Student: The target is a bacterial addiction module toxin of the HicA family: MPSLPVISASDAVRALQRLGFIVVRQRGSHIILRKGSQGCVVPNHREIKTGTLAGLLKQGGVSISDFINALSS

The starting design is an 84-residue minibinder: SEEDKRIIWMARLLVRQNIAYVEVNPELSVEQIRAHYEKARRDQLQFFEDFGVDDSKADIKESILRELKERFKEAIAEKKRQLQ

How does it sit on the toxin?

Tutor: The structures and binding effects here are all computed estimates that experiments would have to confirm. The binder's first helix crosses the target's strands, where E3 pairs with target R25, and W9, M10, L13 and L14 supply packing. Binder Q17 hydrogen-bonds to the backbone of target V41, while A20, Y21 and V24 lie against a target helix. From the binder's second helix, D43, Q46, F47, D50 and F51 gather around target H30.

Student: Does the L14N variant show enhanced affinity over the starting design?

Tutor: No, predicted affinity is greatly diminished. Binder L14 rests against target V41, and with asparagine there no reliable pose emerges. A polar amide probably suits this hydrophobic spot poorly.

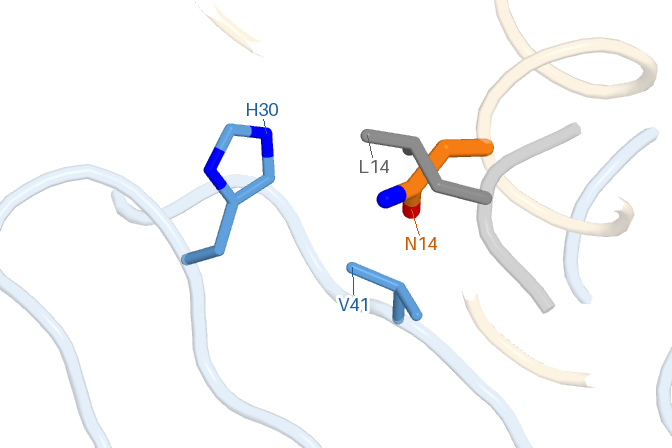
L14N near target H30 and V41, with the old side chain gray, the new one orange and target residues blue. Only one of the repeated predictions is pictured each time, with dashes for its possible hydrogen bonds; a bond that most other predictions lack is treated as absent in the text.

Student: Is binding preserved in M10I/A20T/F51I?

Tutor: No, it's predicted to fall sharply. Binder M10 and F51 both cover target R25 and I32, with F51 also reaching R27 and H30, whereas the isoleucines only graze this patch. Binder T20 keeps alanine's contacts, but D43 loses target H30. The branched side chains may lack the reach, though no substitution is isolated.

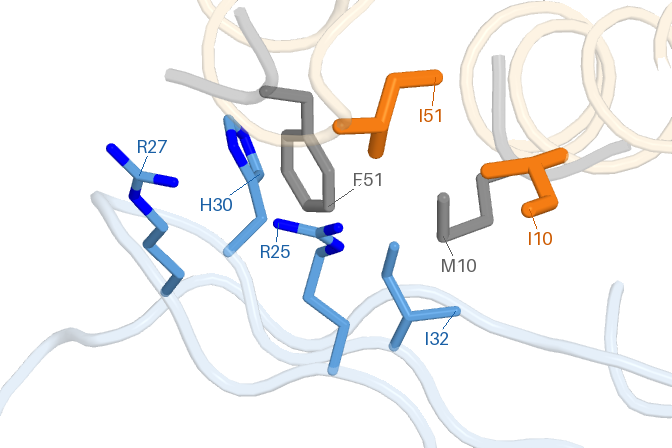
F51I and M10I beside target R25, R27, H30 and I32.

Student: Explain what R16K does to binding.

Tutor: It severely impairs predicted binding. Lysine settles against target Q59, which arginine only brushes, while binder F51 loses touch with target H30. These small shifts don't readily explain so large a drop.

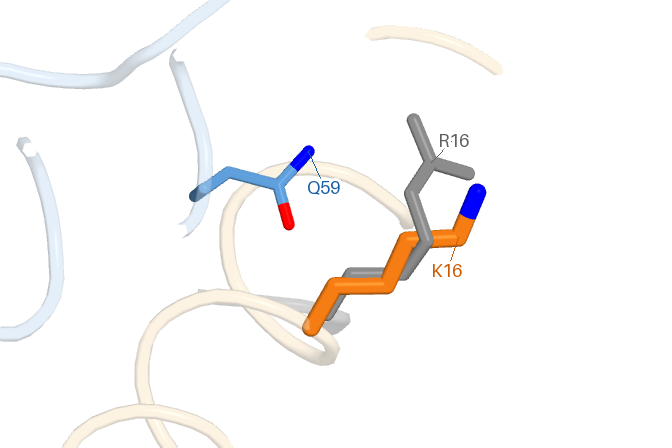
R16K next to target Q59.

Student: Does D43H enhance affinity?

Tutor: No, modelled affinity is diminished. Binder D43 hydrogen-bonds to target H30, but histidine hardly reaches it. A carboxylate seems the better partner for that ring, and a new contact between binder E23 and target K58 doesn't compensate.

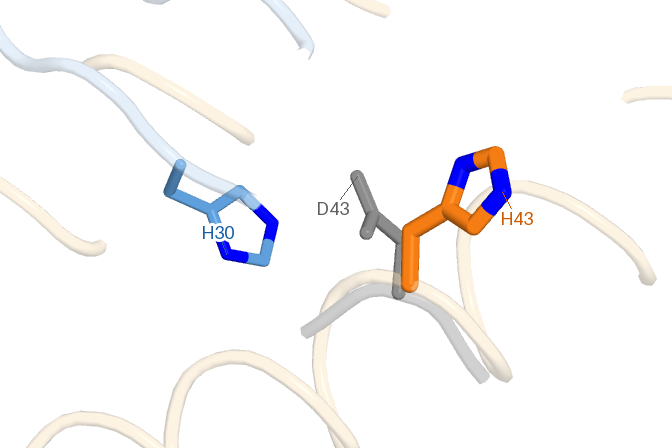
D43H beside target H30.

Student: Does binding hold up in L13V/N25H/E49K?

Tutor: No, it's predicted to be much reduced. Valine keeps target G39 and Q59 but gives up C40 and V41. Histidine in the binder's loop presses on target G51, which asparagine only skims, and binder position 49 has no lasting contact either way. This variant alone can't apportion the loss.

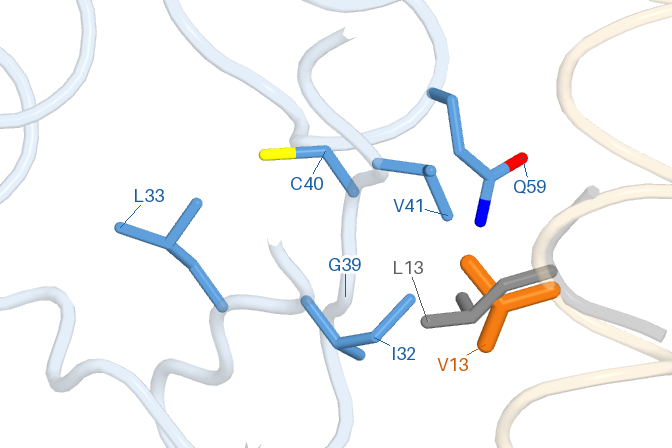
L13V among target G39, C40, V41 and Q59.

Student: What does E3I do to binding?

Tutor: It badly impairs modelled binding, leaving no dependable pose. Isoleucine cannot replace the salt bridge from binder E3 to target R25, which suggests that this charge pair anchors the start of the first helix.

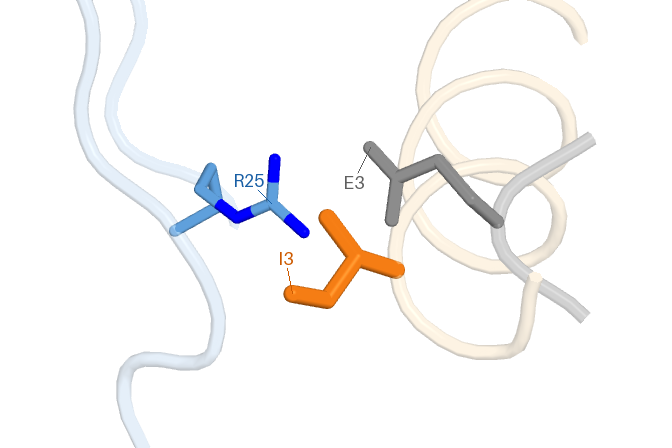
E3I near target R25, laid onto the earlier design's pose.

Student: Does A20E/Y21M/F51S bind more tightly than the best design so far?

Tutor: No, it's expected to bind far more weakly, and its placement is uncertain. Binder A20 fits against target G55 and K58, Y21 covers target G51 and T52, and F51 lies over the strands. Crowding at the alanine site or losing either aromatic ring could be responsible.

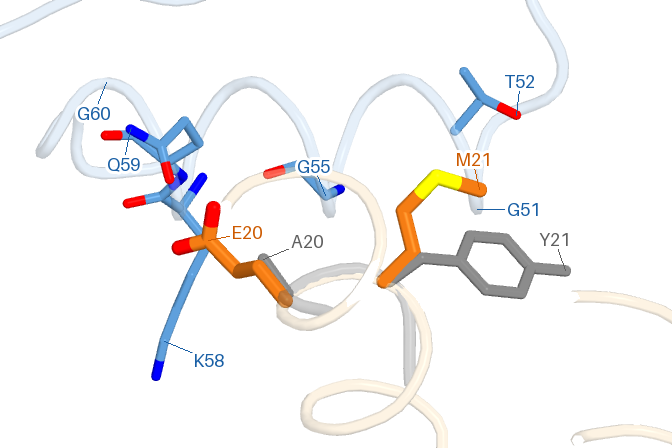
A20E and Y21M overlaid on the earlier pose, near target G51, T52, G55 and K58.

Student: Is binding preserved with L13V alone?

Tutor: Preserved and improved, in the prediction, so this becomes the best design so far. Valine keeps target G39 and C40 while letting go of V41 and Q59. A smaller hydrophobic group may sit more comfortably against this strand. The earlier loss with L13V therefore seems to involve N25H, E49K or the combination.

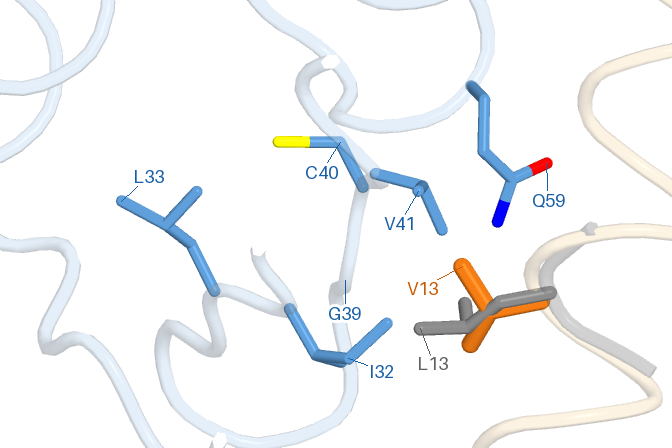
L13V facing target G39, C40, V41 and Q59.

Student: Explain what adding R16K/A20S/V24L does.

Tutor: It greatly impairs predicted binding, and no trustworthy pose remains. Binder A20 and V24 nestle against G55, A54 and K58 of the target helix, where added polarity or bulk may fit poorly. R16K, already unfavorable alone, could also contribute.

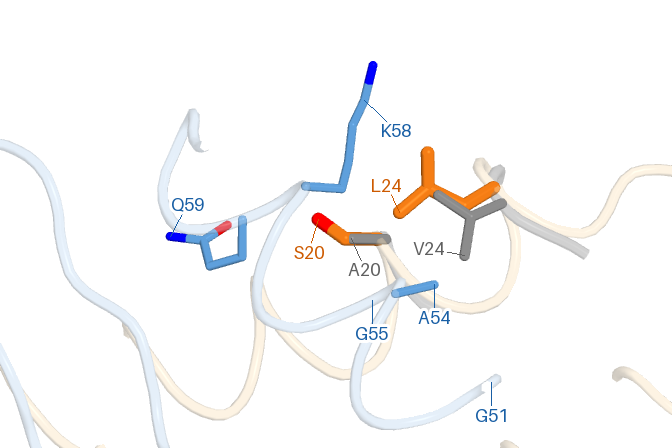
V24L and A20S on the earlier pose, beside target A54, G55 and K58.

Student: Does K5E/R6H/D50E show enhanced affinity over the best design so far?

Tutor: Yes, predicted affinity is enhanced, and all three carry forward with L13V. Where binder D50 just leans on target R27, the longer glutamate also reaches the target's G28 and S29 loop, hydrogen-bonding to S29, its backbone and H30. R6H removes a positive charge near target R25, and binder position 5 stays off the interface. Both extra bonding and reduced repulsion plausibly help.

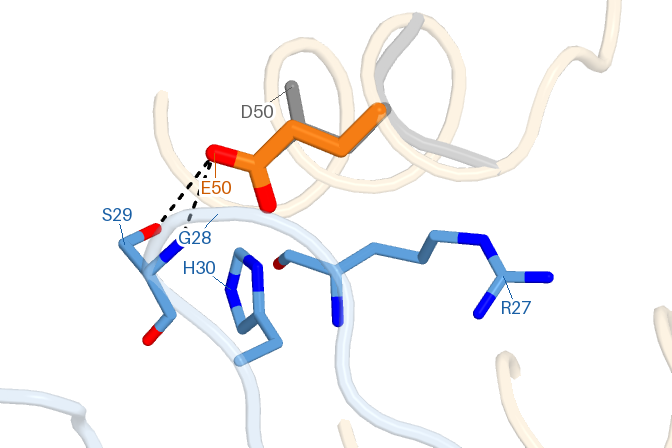
D50E alongside target R27, G28, S29 and H30.

Student: Is binding preserved in M10D/Q17L/E50Q?

Tutor: No, computed binding is greatly reduced. Binder D10 gains salt bridges to target R25 and R27, but L17 cannot make glutamine's hydrogen bond to the target V41 backbone, and Q50 loses all of glutamate's steady contacts. The new charge pairs apparently can't offset those losses.

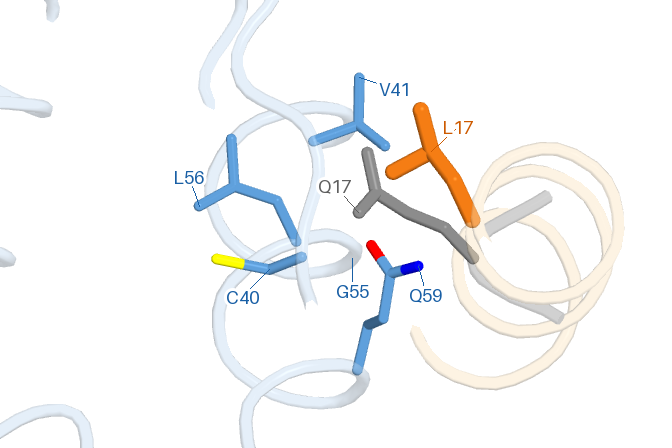
Q17L near target V41, L56 and Q59.

Student: What does Y21F/F47Y/E50R do?

Tutor: It strongly impairs predicted binding, with no clear pose. The aromatic swaps remove a hydroxyl near target G51 and T52 and add one near target H30. Arginine replaces the hydrogen-bonding glutamate with a positive charge beside target R27, a plausible but unisolated cause.

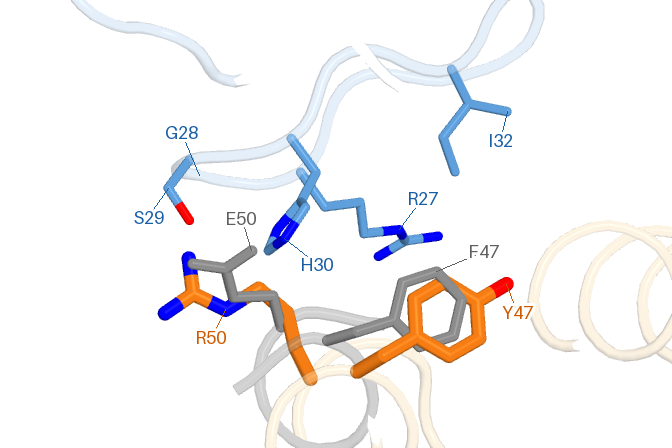
E50R and F47Y by target R27, S29, H30 and I32.

Student: Is affinity enhanced in Q17H/V24E/N25H?

Tutor: No, it's predicted to be far lower, and the binder can't be placed reliably. Histidine may miss the bond from binder Q17 to the target V41 backbone, while glutamate puts a charge where valine meets target A54 and K58. The share of N25H, near target G51, is unclear.

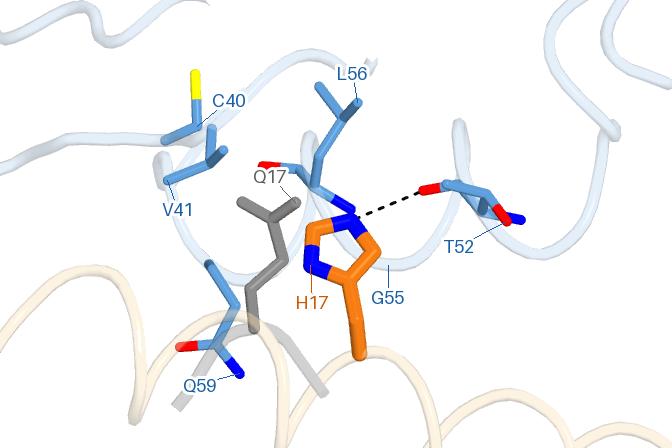
Q17H among target C40, V41, L56 and Q59.

Student: Is binding maintained in R16K/A20T/F51W?

Tutor: No, it drops steeply in the model. Binder K16, like arginine, only grazes target Q59, and T20 adds a hydrogen bond to it. Tryptophan gains target Q26 but leaves H30, which also loses its bond to binder D43 and its contact with F47. The larger ring may disturb that cluster, although R16K clouds the comparison.

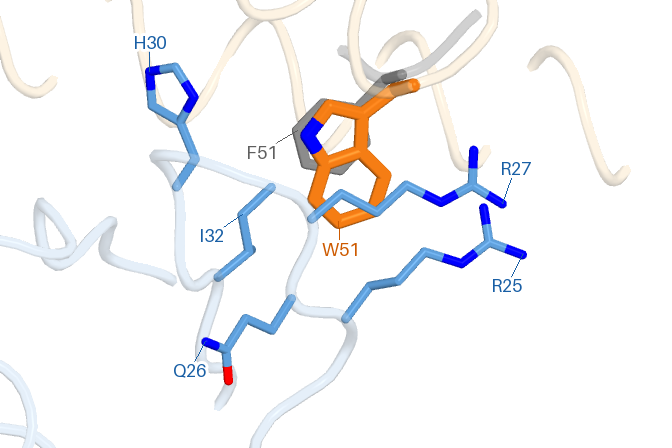
F51W with target R25, Q26, R27, H30 and I32.

Student: Explain the effect of Q17Y/A20R/E50D.

Tutor: It severely impairs expected binding, and no convincing pose appears. Tyrosine and arginine add bulk where binder Q17 and A20 fit against target V41 and G55. Aspartate probably falls short of target S29, which glutamate reaches. Any of these could matter.

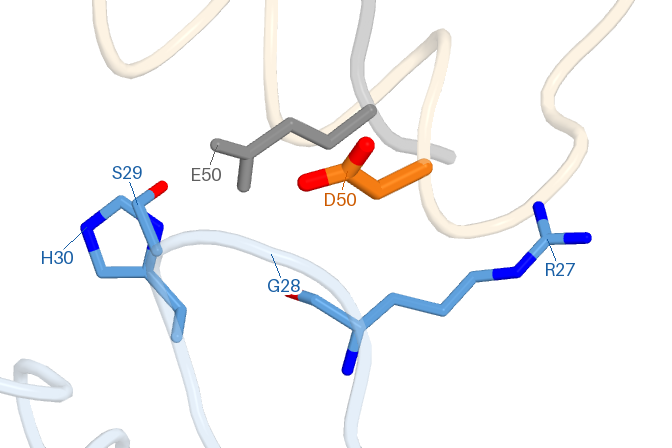
E50D beside target R27, G28, S29 and H30.

Student: Does R12K/N25Q/E49K enhance affinity over the best design so far?

Tutor: Yes, computed affinity is enhanced, and all three are kept. Binder positions 12 and 49 make no lasting contact before or after, and Q25 skims target G51 as asparagine does. Binder Q46 regains contact with target H30, but the contacts don't really explain the gain.

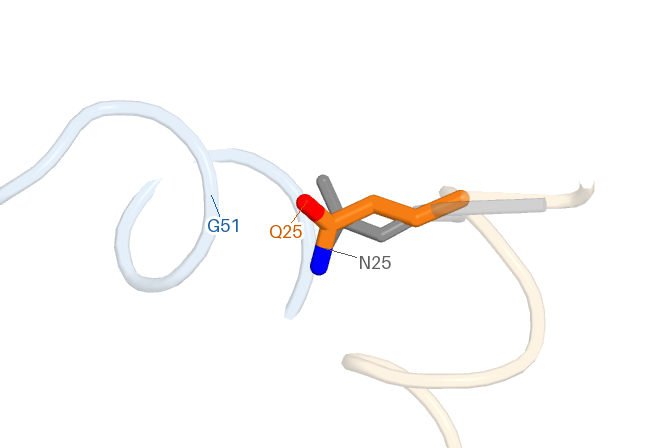
N25Q next to target G51.

Student: Is binding preserved in V13I/L14M/R16K?

Tutor: No, it's predicted to be reduced. Binder I13 adds target V41, M14 adds target H30, and K16 closes on target Q59. Binder E23 also pairs with target K58, but M10 slips off target R25, and D43 loses its bond to target H30. The new packing may come at the expense of more useful contacts.

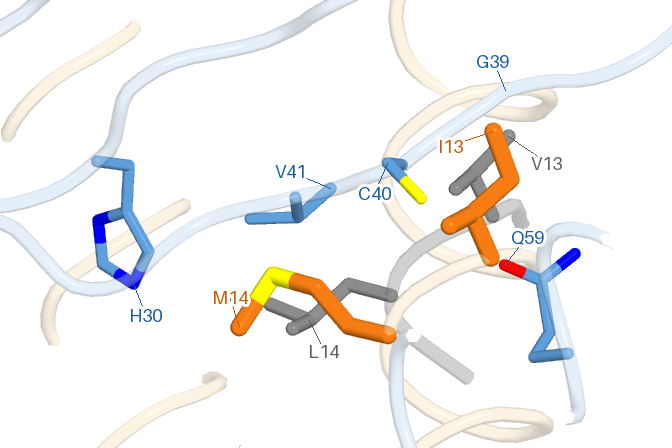
V13I and L14M near target H30, G39, C40 and V41.

Student: What does Q46L/F47K/F51W do to binding?

Tutor: It greatly impairs modelled binding and leaves the pose unresolved. All three original binder residues touch target H30, so changing them together probably dismantles the fit around it. Lysine also brings positive charge toward an arginine-rich surface.

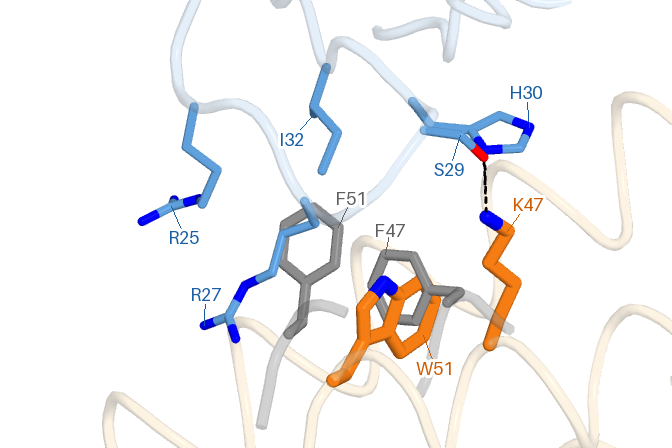
F51W and F47K around target R25, R27, H30 and I32.

Student: Does R16H/A20S/F51N show enhanced affinity?

Tutor: No, predicted affinity is much diminished. Binder H16 and S20 keep roughly the old contacts, but N51 trades phenylalanine's broad packing for a hydrogen bond to target R25. Target H30 also loses its bond to binder D43 and its packing with Q46 and F47. A small polar group seems a poor replacement for the ring.

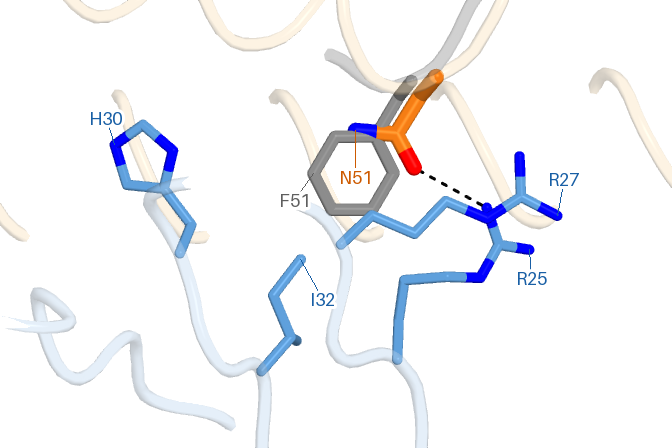
F51N against target R25, R27, H30 and I32.

Student: Which design comes out best overall?

Tutor: The one carrying K5E/R6H/R12K/L13V/N25Q/E49K/D50E, which has a confidently modelled interface and is predicted to bind far better than the start: SEEDEHIIWMAKVLVRQNIAYVEVQPELSVEQIRAHYEKARRDQLQFFKEFGVDDSKADIKESILRELKERFKEAIAEKKRQLQ

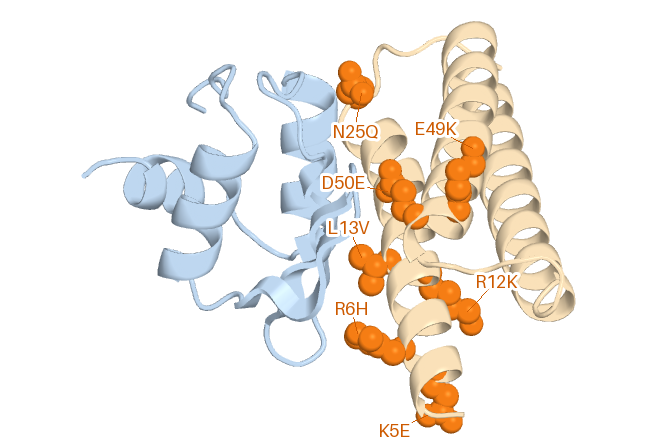
The final complex, with the target pale blue, the binder pale orange and side chains that differ from the start as orange spheres.

Student: So what does this target want from a binder?

Tutor: The predictions favor well-placed acidic side chains: binder E3 for target R25, D43 for target H30, and E50, long enough to reach target S29. Along the target's strands, they favor hydrophobic binder residues, namely M10, a compact V13 and L14, with Q17 bonding to the target backbone. Binder F47 and F51 flank target H30, while small A20 and V24 and aromatic Y21 meet the target helix. Many of these preferences rest on grouped substitutions, and only binder positions 3, 13, 14, 16 and 43 are changed alone.

The predictions argue against positive charge near target R25 and R27, a polar replacement for binder L14 or F51, and lysine in place of binder R16. Extra contacts are no guarantee of improvement, especially when the binder loosens its hold on target H30 to make them.